The target was a DUF2958 domain-containing protein from Catellatospora.

Target sequence: MYEVNRPRRGHDFLPTPDRLLTVPAIYTQETVDTVDKVVHLHYFAAAGDWWITELDPQTLLAFGYVRLAAMPECAEWGYIPLDELEAAIDGLGCPVERDLHWQPTAFGQIPDAR

Starting minibinder sequence: RRDLSEQVREFFERARDKLERDPSLTEKEFGSIRFFASLYAKKAGGAPYLEALEELYRRRFRR

Modelled complex:
Amino acid sequence: MYEVNRPRRGHDFLPTPDRLLTVPAIYTQETVDTVDKVVHLHYFAAAGDWWITELDPQTLLAFGYVRLAAMPECAEWGYIPLDELEAAIDGLGCPVERDLHWQPTAFGQIPDAR
Amino acid sequence: RRDLSEQVREFFERARDKLERDPSLTEKEFGSIRFFASLYAKKAGGAPYLEALEELYRRRFRR
């Protein structure tokens, strides 16, 4: 993927290809209980958080849990196009950040996703 | 699991409802909703919905 905001972000939006391939393929975790789904990637901005559990590495379409700070009551599981998330800039000129210290974590163990 | 089209439509309906019905919503909070909505404008066919949200923004905040 060509990143448009890498200079502003100061780090790569995607992890290494080897780590990216460890994320379960899209549509493969539907039968896993929600609390047991492993979040492999976490992205954040002032506007919200994106916790990734599935990814198609060819299309960069992900699936995960999305919480929007202005509508936290509407937090939901859904599709997340990572290439569009990378390109997004908020009104203050800030890009979405990858949580560089994220370790694979079961969704039920993430306090902020409640 | 919803398909992508249904997810996009449902998000924009909730965003519209909040803009119309929540008098405490600030311009900064709308900016966050607008930011998130823009993630679907190109690939998922959200551009008409985003245009409708922009009109509500202009009316609400006199822009």

All structures and changes in binding described here were computed, and none was measured in the laboratory.

The first mutant, R1N+D3E+L39E, was predicted to weaken binding greatly. In the starting design, which served as the template, binder R1 lay against target Y27, F63 and Y79 and formed salt bridges with E30 and E54. Binder L39 rested on target W50 and L85, while D3 only grazed target Y79. The mutant could not be placed reliably. Removing the positive charge and adding a carboxylate at a hydrophobic contact were both plausible causes.

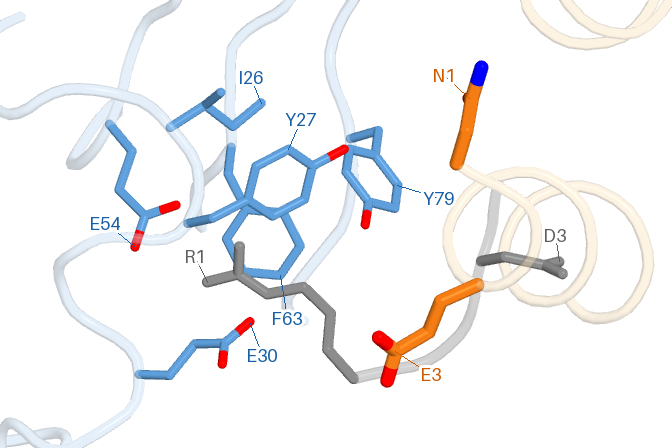
R1N and D3E are laid onto the template's pose near target E30, E54 and Y79, with old side chains gray, new ones orange and target residues blue. The close-ups each come from a single predicted structure, whose polar contacts are dashed; the text counts only contacts that most of the models share.

Q7N was expected to reduce affinity. In the binder's first helix, Q7 touched target G78 and Y79 and hydrogen-bonded to the Y79 backbone. The shorter asparagine kept that bond but no longer reached G78. Binder R1 also lost its salt bridge to target E30 and sat near the like-charged K37, and binder L39 left target W50 for E84, so the cost may have been spread across the interface.

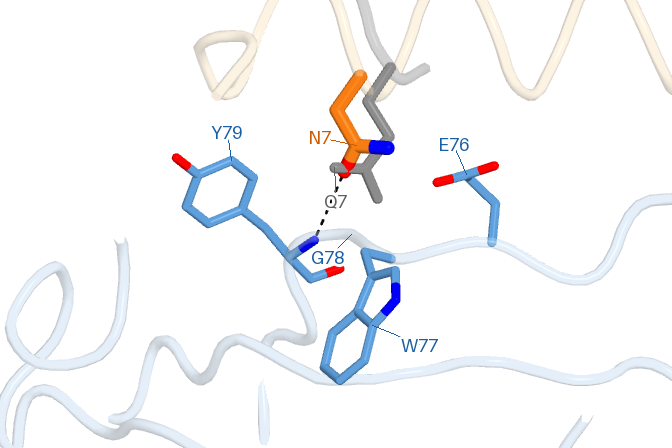
Q7N is shown with target W77, G78 and Y79.

With I33E, the modelled interface deteriorated, and no dependable binding arrangement emerged. I33, in the binder's second helix, had nestled against target L68, A70 and M71. These nonpolar side chains offered nothing to compensate a glutamate for leaving water, which probably accounted for the loss.

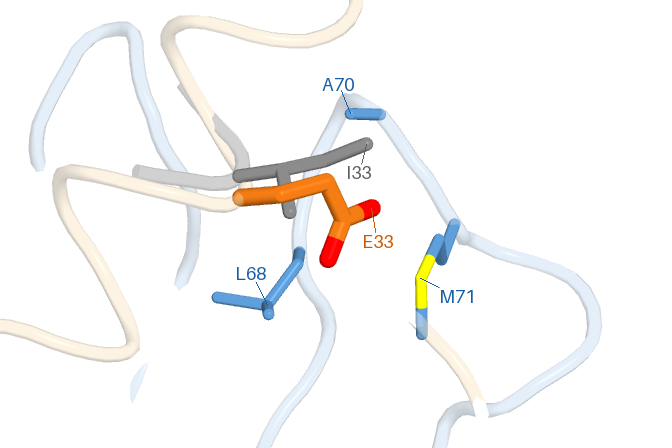
I33E is shown with target L68, A70 and M71.

D3S came out ahead in the prediction and became the template. In the binder's N-terminal loop, aspartate and serine alike made only marginal contact with target Y79, so the contacts did not explain the gain. Removing a negative charge near an acidic part of the target may have helped.

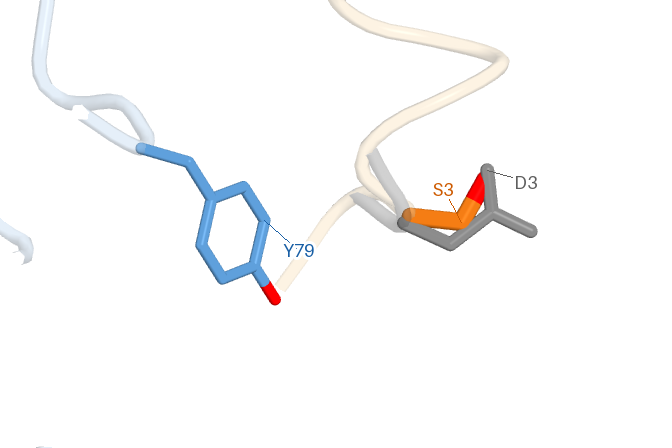
D3S is shown beside target Y79.

R1V+A15R+K42R was expected to reduce affinity sharply. In the template, binder A15 just brushed target M71, and binder K42 leaned on target E84. The mutant's position on the target was uncertain. Valine could not reproduce the salt bridges of binder R1, although a bulky arginine at position 15 might also have interfered.

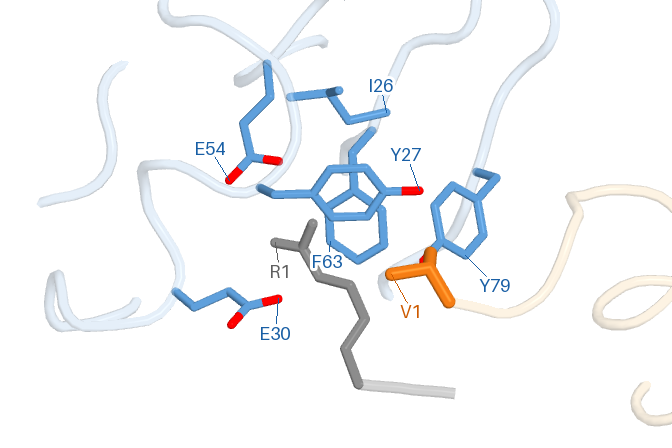
R1V is laid onto the template's pose among target Y27, E30, E54 and F63.

L4V+Q7M+F35Y fell far behind in the prediction and yielded no trustworthy placement. Valine shortened the binder side chain that met target Y79, and methionine lacked the amide with which binder Q7 bonded to that residue's backbone. Tyrosine added a hydroxyl where binder F35 lay among target A47, W50, A88, I89, D90 and V96, a mostly nonpolar group. Any of the three could have contributed.

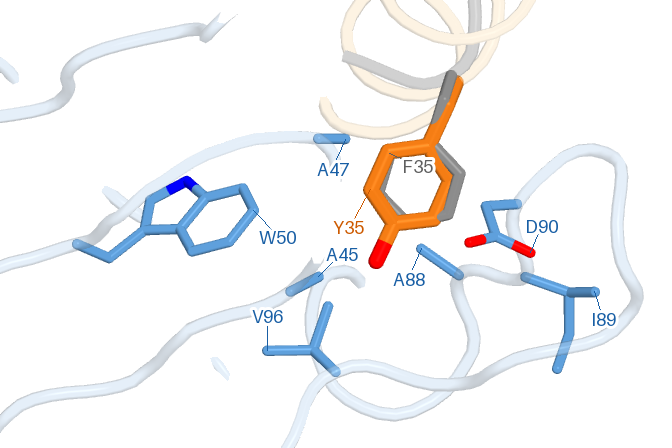
F35Y is shown with target A47, W50, A88, I89, D90 and V96.

L4F left predicted binding essentially unchanged and was not adopted. The larger ring extended the contact at the start of the binder's first helix from target Y79 to L61 and P81 as well. However, binder Y40 lost both its contact with target P81 and its hydrogen bond to the target Y79 backbone, so the gains and losses may have cancelled.

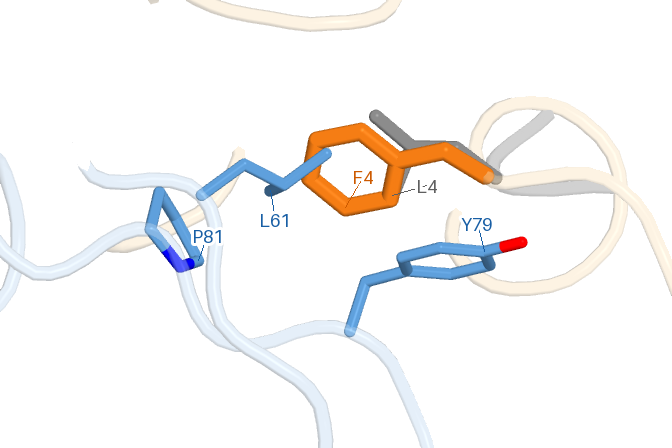
L4F is shown with target L61, Y79 and P81.

Under Y40W, the modelled interface deteriorated severely. Tryptophan in the binder's second helix still touched target P81, but it did not reproduce the tyrosine's hydrogen bond to the target Y79 backbone. Because L4F had lost the same bond without a net penalty, the shape of the larger indole probably mattered too.

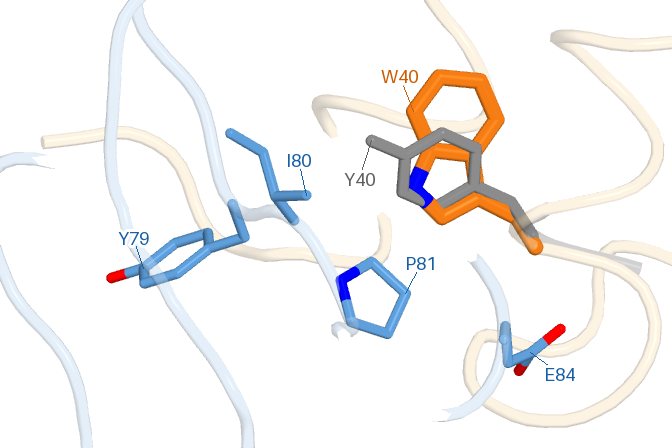
Y40W is shown with target Y79, I80, P81 and E84.

F11A+R14N+F35R was predicted to weaken binding substantially, and the complex could not be modelled with confidence. Alanine removed the ring that had covered target L68 and M71. Asparagine removed the charge with which binder R14 paired with target E76, and arginine brought a charge to the largely hydrophobic surroundings of binder F35. Each substitution looked unfavorable, but their effects could not be separated.

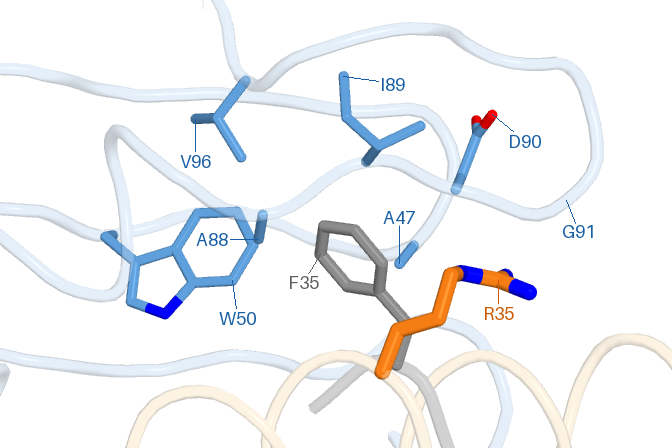
F35R is laid onto the template's pose near target A47, W50, I89 and V96.

R1Y+S32M+L39W came out far behind in the prediction. Binder Y1 hydrogen-bonded to target E30, K37 and E54, but the arginine's salt bridges were gone. Binder M32 added target A70 to the serine's contact with A47, and binder W39 spread from target W50 and L85 onto I80, P81 and E84. Binder Y40, meanwhile, lost its hold on target Y79 and P81. The new contacts apparently could not offset the missing charge, or possible crowding by the larger side chains.

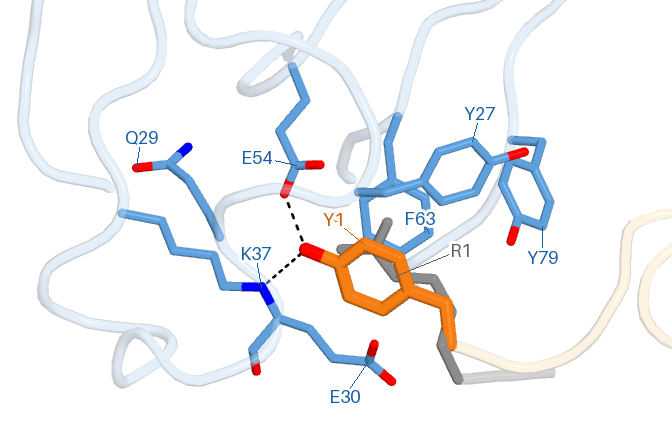
R1Y is shown with target Y27, E30, K37, E54 and F63.

R14K made no appreciable difference to expected affinity, and the template stayed as it was. Like arginine, lysine reached from the binder's first helix to lie against target C74 and form a salt bridge with E76. A long, positively charged side chain of either kind seemed sufficient.

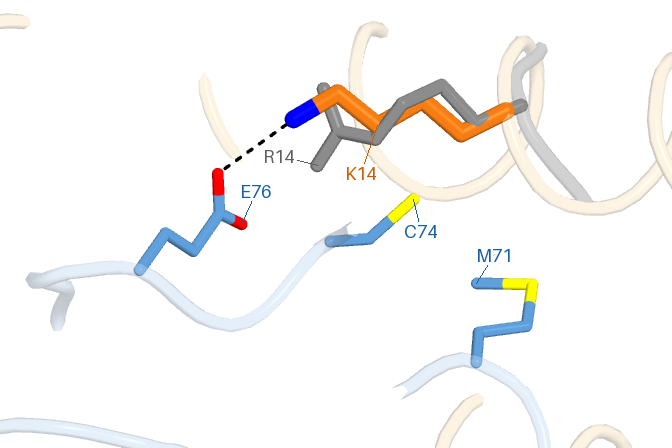
R14K is shown with target M71, C74 and E76.

For R1K+R2M+S32F, a large drop in affinity was expected, with no reliable binding geometry. Binder R2 had formed a salt bridge with target E76 and a hydrogen bond to the W77 backbone, neither of which a methionine side chain could replace. Lysine kept the charge at binder position 1 but offered fewer hydrogen-bond donors, and phenylalanine put a large ring where the small binder S32 met target A47. Which mattered most remained unresolved.

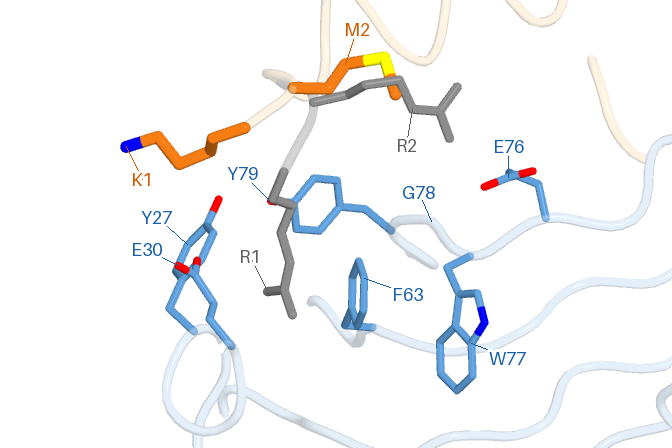
R1K and R2M are shown with target E30, F63, E76, W77 and Y79.

L4F+R14K+F35L was predicted to strengthen binding and became the template, with D3S retained. Binder F4 and K14 made the same contacts as in their single mutants, and binder Y40 again let go of target Y79 and P81. The smaller L35 kept target A47, W50, A88 and D90 but gave up I89 and V96, while its neighbor, binder F36, gained target G48. Since L4F and R14K had each been neutral, F35L was the likeliest source of the gain, perhaps by letting the helix settle more closely, though it was never tested alone.

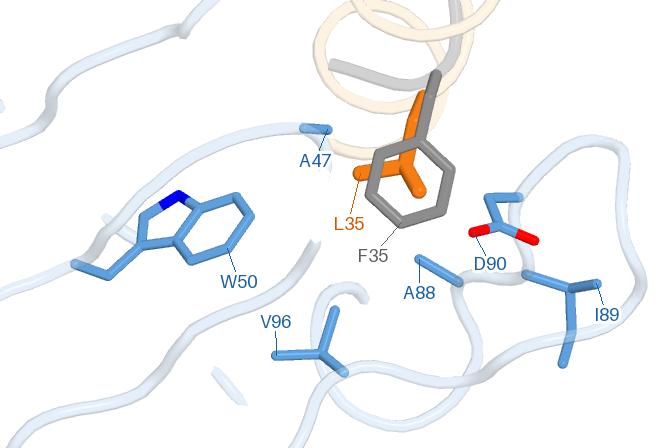
F35L is shown with target A47, W50, A88, I89, D90 and V96.

The modelled interface deteriorated markedly with R1D+I33Q+L39N, which had no convincing placement. Aspartate reversed the charge facing target E30 and E54. The other two substitutions put polar amides where binder I33 had met target A70 and M71 and binder L39 had met target W50, E84 and L85. Both repulsion and lost hydrophobic contact were plausible causes.

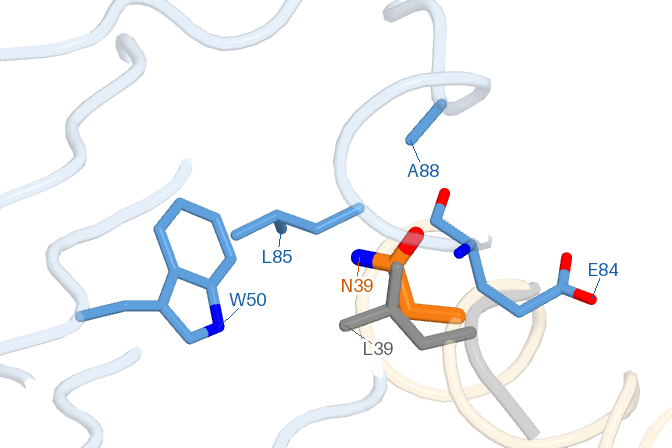
L39N is laid onto the template's pose near target W50, E84 and L85.

F36W came out behind in the prediction. In the binder's second helix, tryptophan kept the phenylalanine's contacts with target W50, V66 and L68 and reached I80, but lost A47 and G48. Binder F11 gained target L68 and binder L35 gained target I89. However, L35 lost target A47, and both L35 and binder L39 lost target W50, suggesting that the indole displaced these flanking leucines.

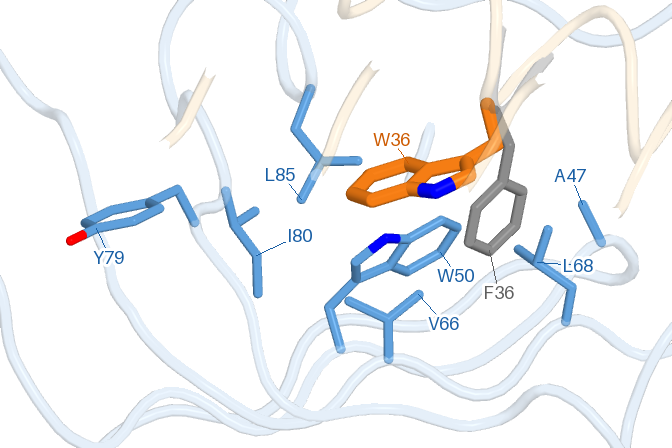
F36W is shown with target A47, W50, V66, L68 and I80.

Q7N+F36W+L39I was expected to enhance affinity greatly and became the template. Binder W36 now reached target L85 as well as W50, V66, L68 and I80. Binder I39 lay on target P81, E84 and L85, leaving W50 to L35 and W36. Binder N7 lost target G78 but kept the hydrogen bond to the Y79 backbone, and binder R2 and Y40 regained theirs. Binder F11 also picked up target L68, while R1 slipped off target Y79.

Q7N and F36W had each been unfavorable alone, the former on an earlier template, so their effects seemed to depend on context. The differently branched isoleucine may have made room for the indole, but L39I was not tested separately, and the gain could be credited only to the combination.

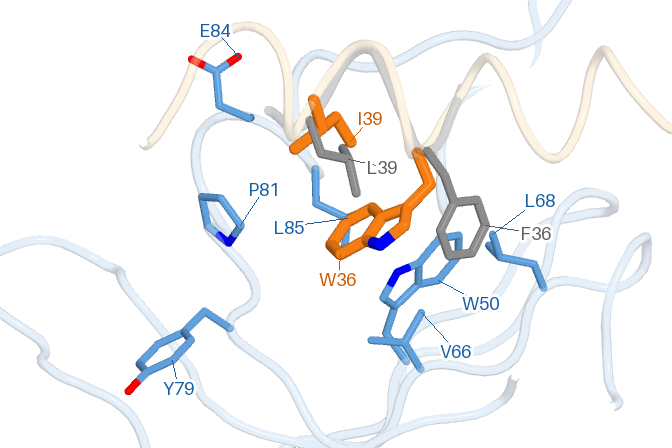
F36W and L39I are shown with target W50, V66, L68, P81, E84 and L85.

This mutant, D3S+L4F+Q7N+R14K+F35L+W36 aside, differed little from the start in its polar anchors and was the best design overall. Its full set of substitutions was D3S+L4F+Q7N+R14K+F35L+F36W+L39I, and it came out far ahead of the starting design in the prediction, with a confidently modelled interface.

Final sequence: RRSFSENVREFFEKARDKLERDPSLTEKEFGSIRLWASIYAKKAGGAPYLEALEELYRRRFRR

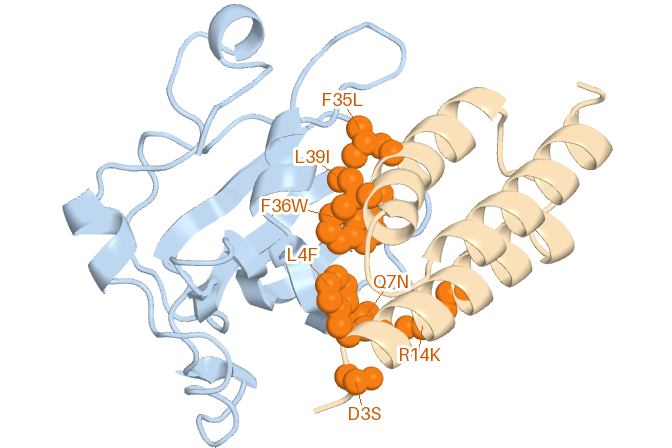
The final complex is shown with the target pale blue, the binder pale orange and side chains that differ from the start as orange spheres.

The predictions favored a hydrophobic second helix fitted to the surface around target W50, V66, L68 and L85. Binder L35, W36 and I39 worked best as a set, with I33 covering target A70 and M71 and F11 adding to the contact with target L68. Beside this patch, binder F4 covered target L61, Y79 and P81, while the amide of N7 and the hydroxyl of Y40 suited the exposed backbone of target Y79.

Around the rim, the predictions favored positive charge: binder R1 for target E30 and E54, R2 and either lysine or arginine at position 14 for target E76, K18 for target E73, and K42 for target E84. Serine was preferred to aspartate at binder position 3. The clearest things to avoid were glutamate at binder position 33 and tryptophan at 40. Replacing R1, or putting polar or charged residues at 35 or 39, also accompanied large predicted losses, though always alongside other substitutions. Extra bulk and extra contacts appeared to help only when the neighboring side chains could accommodate them.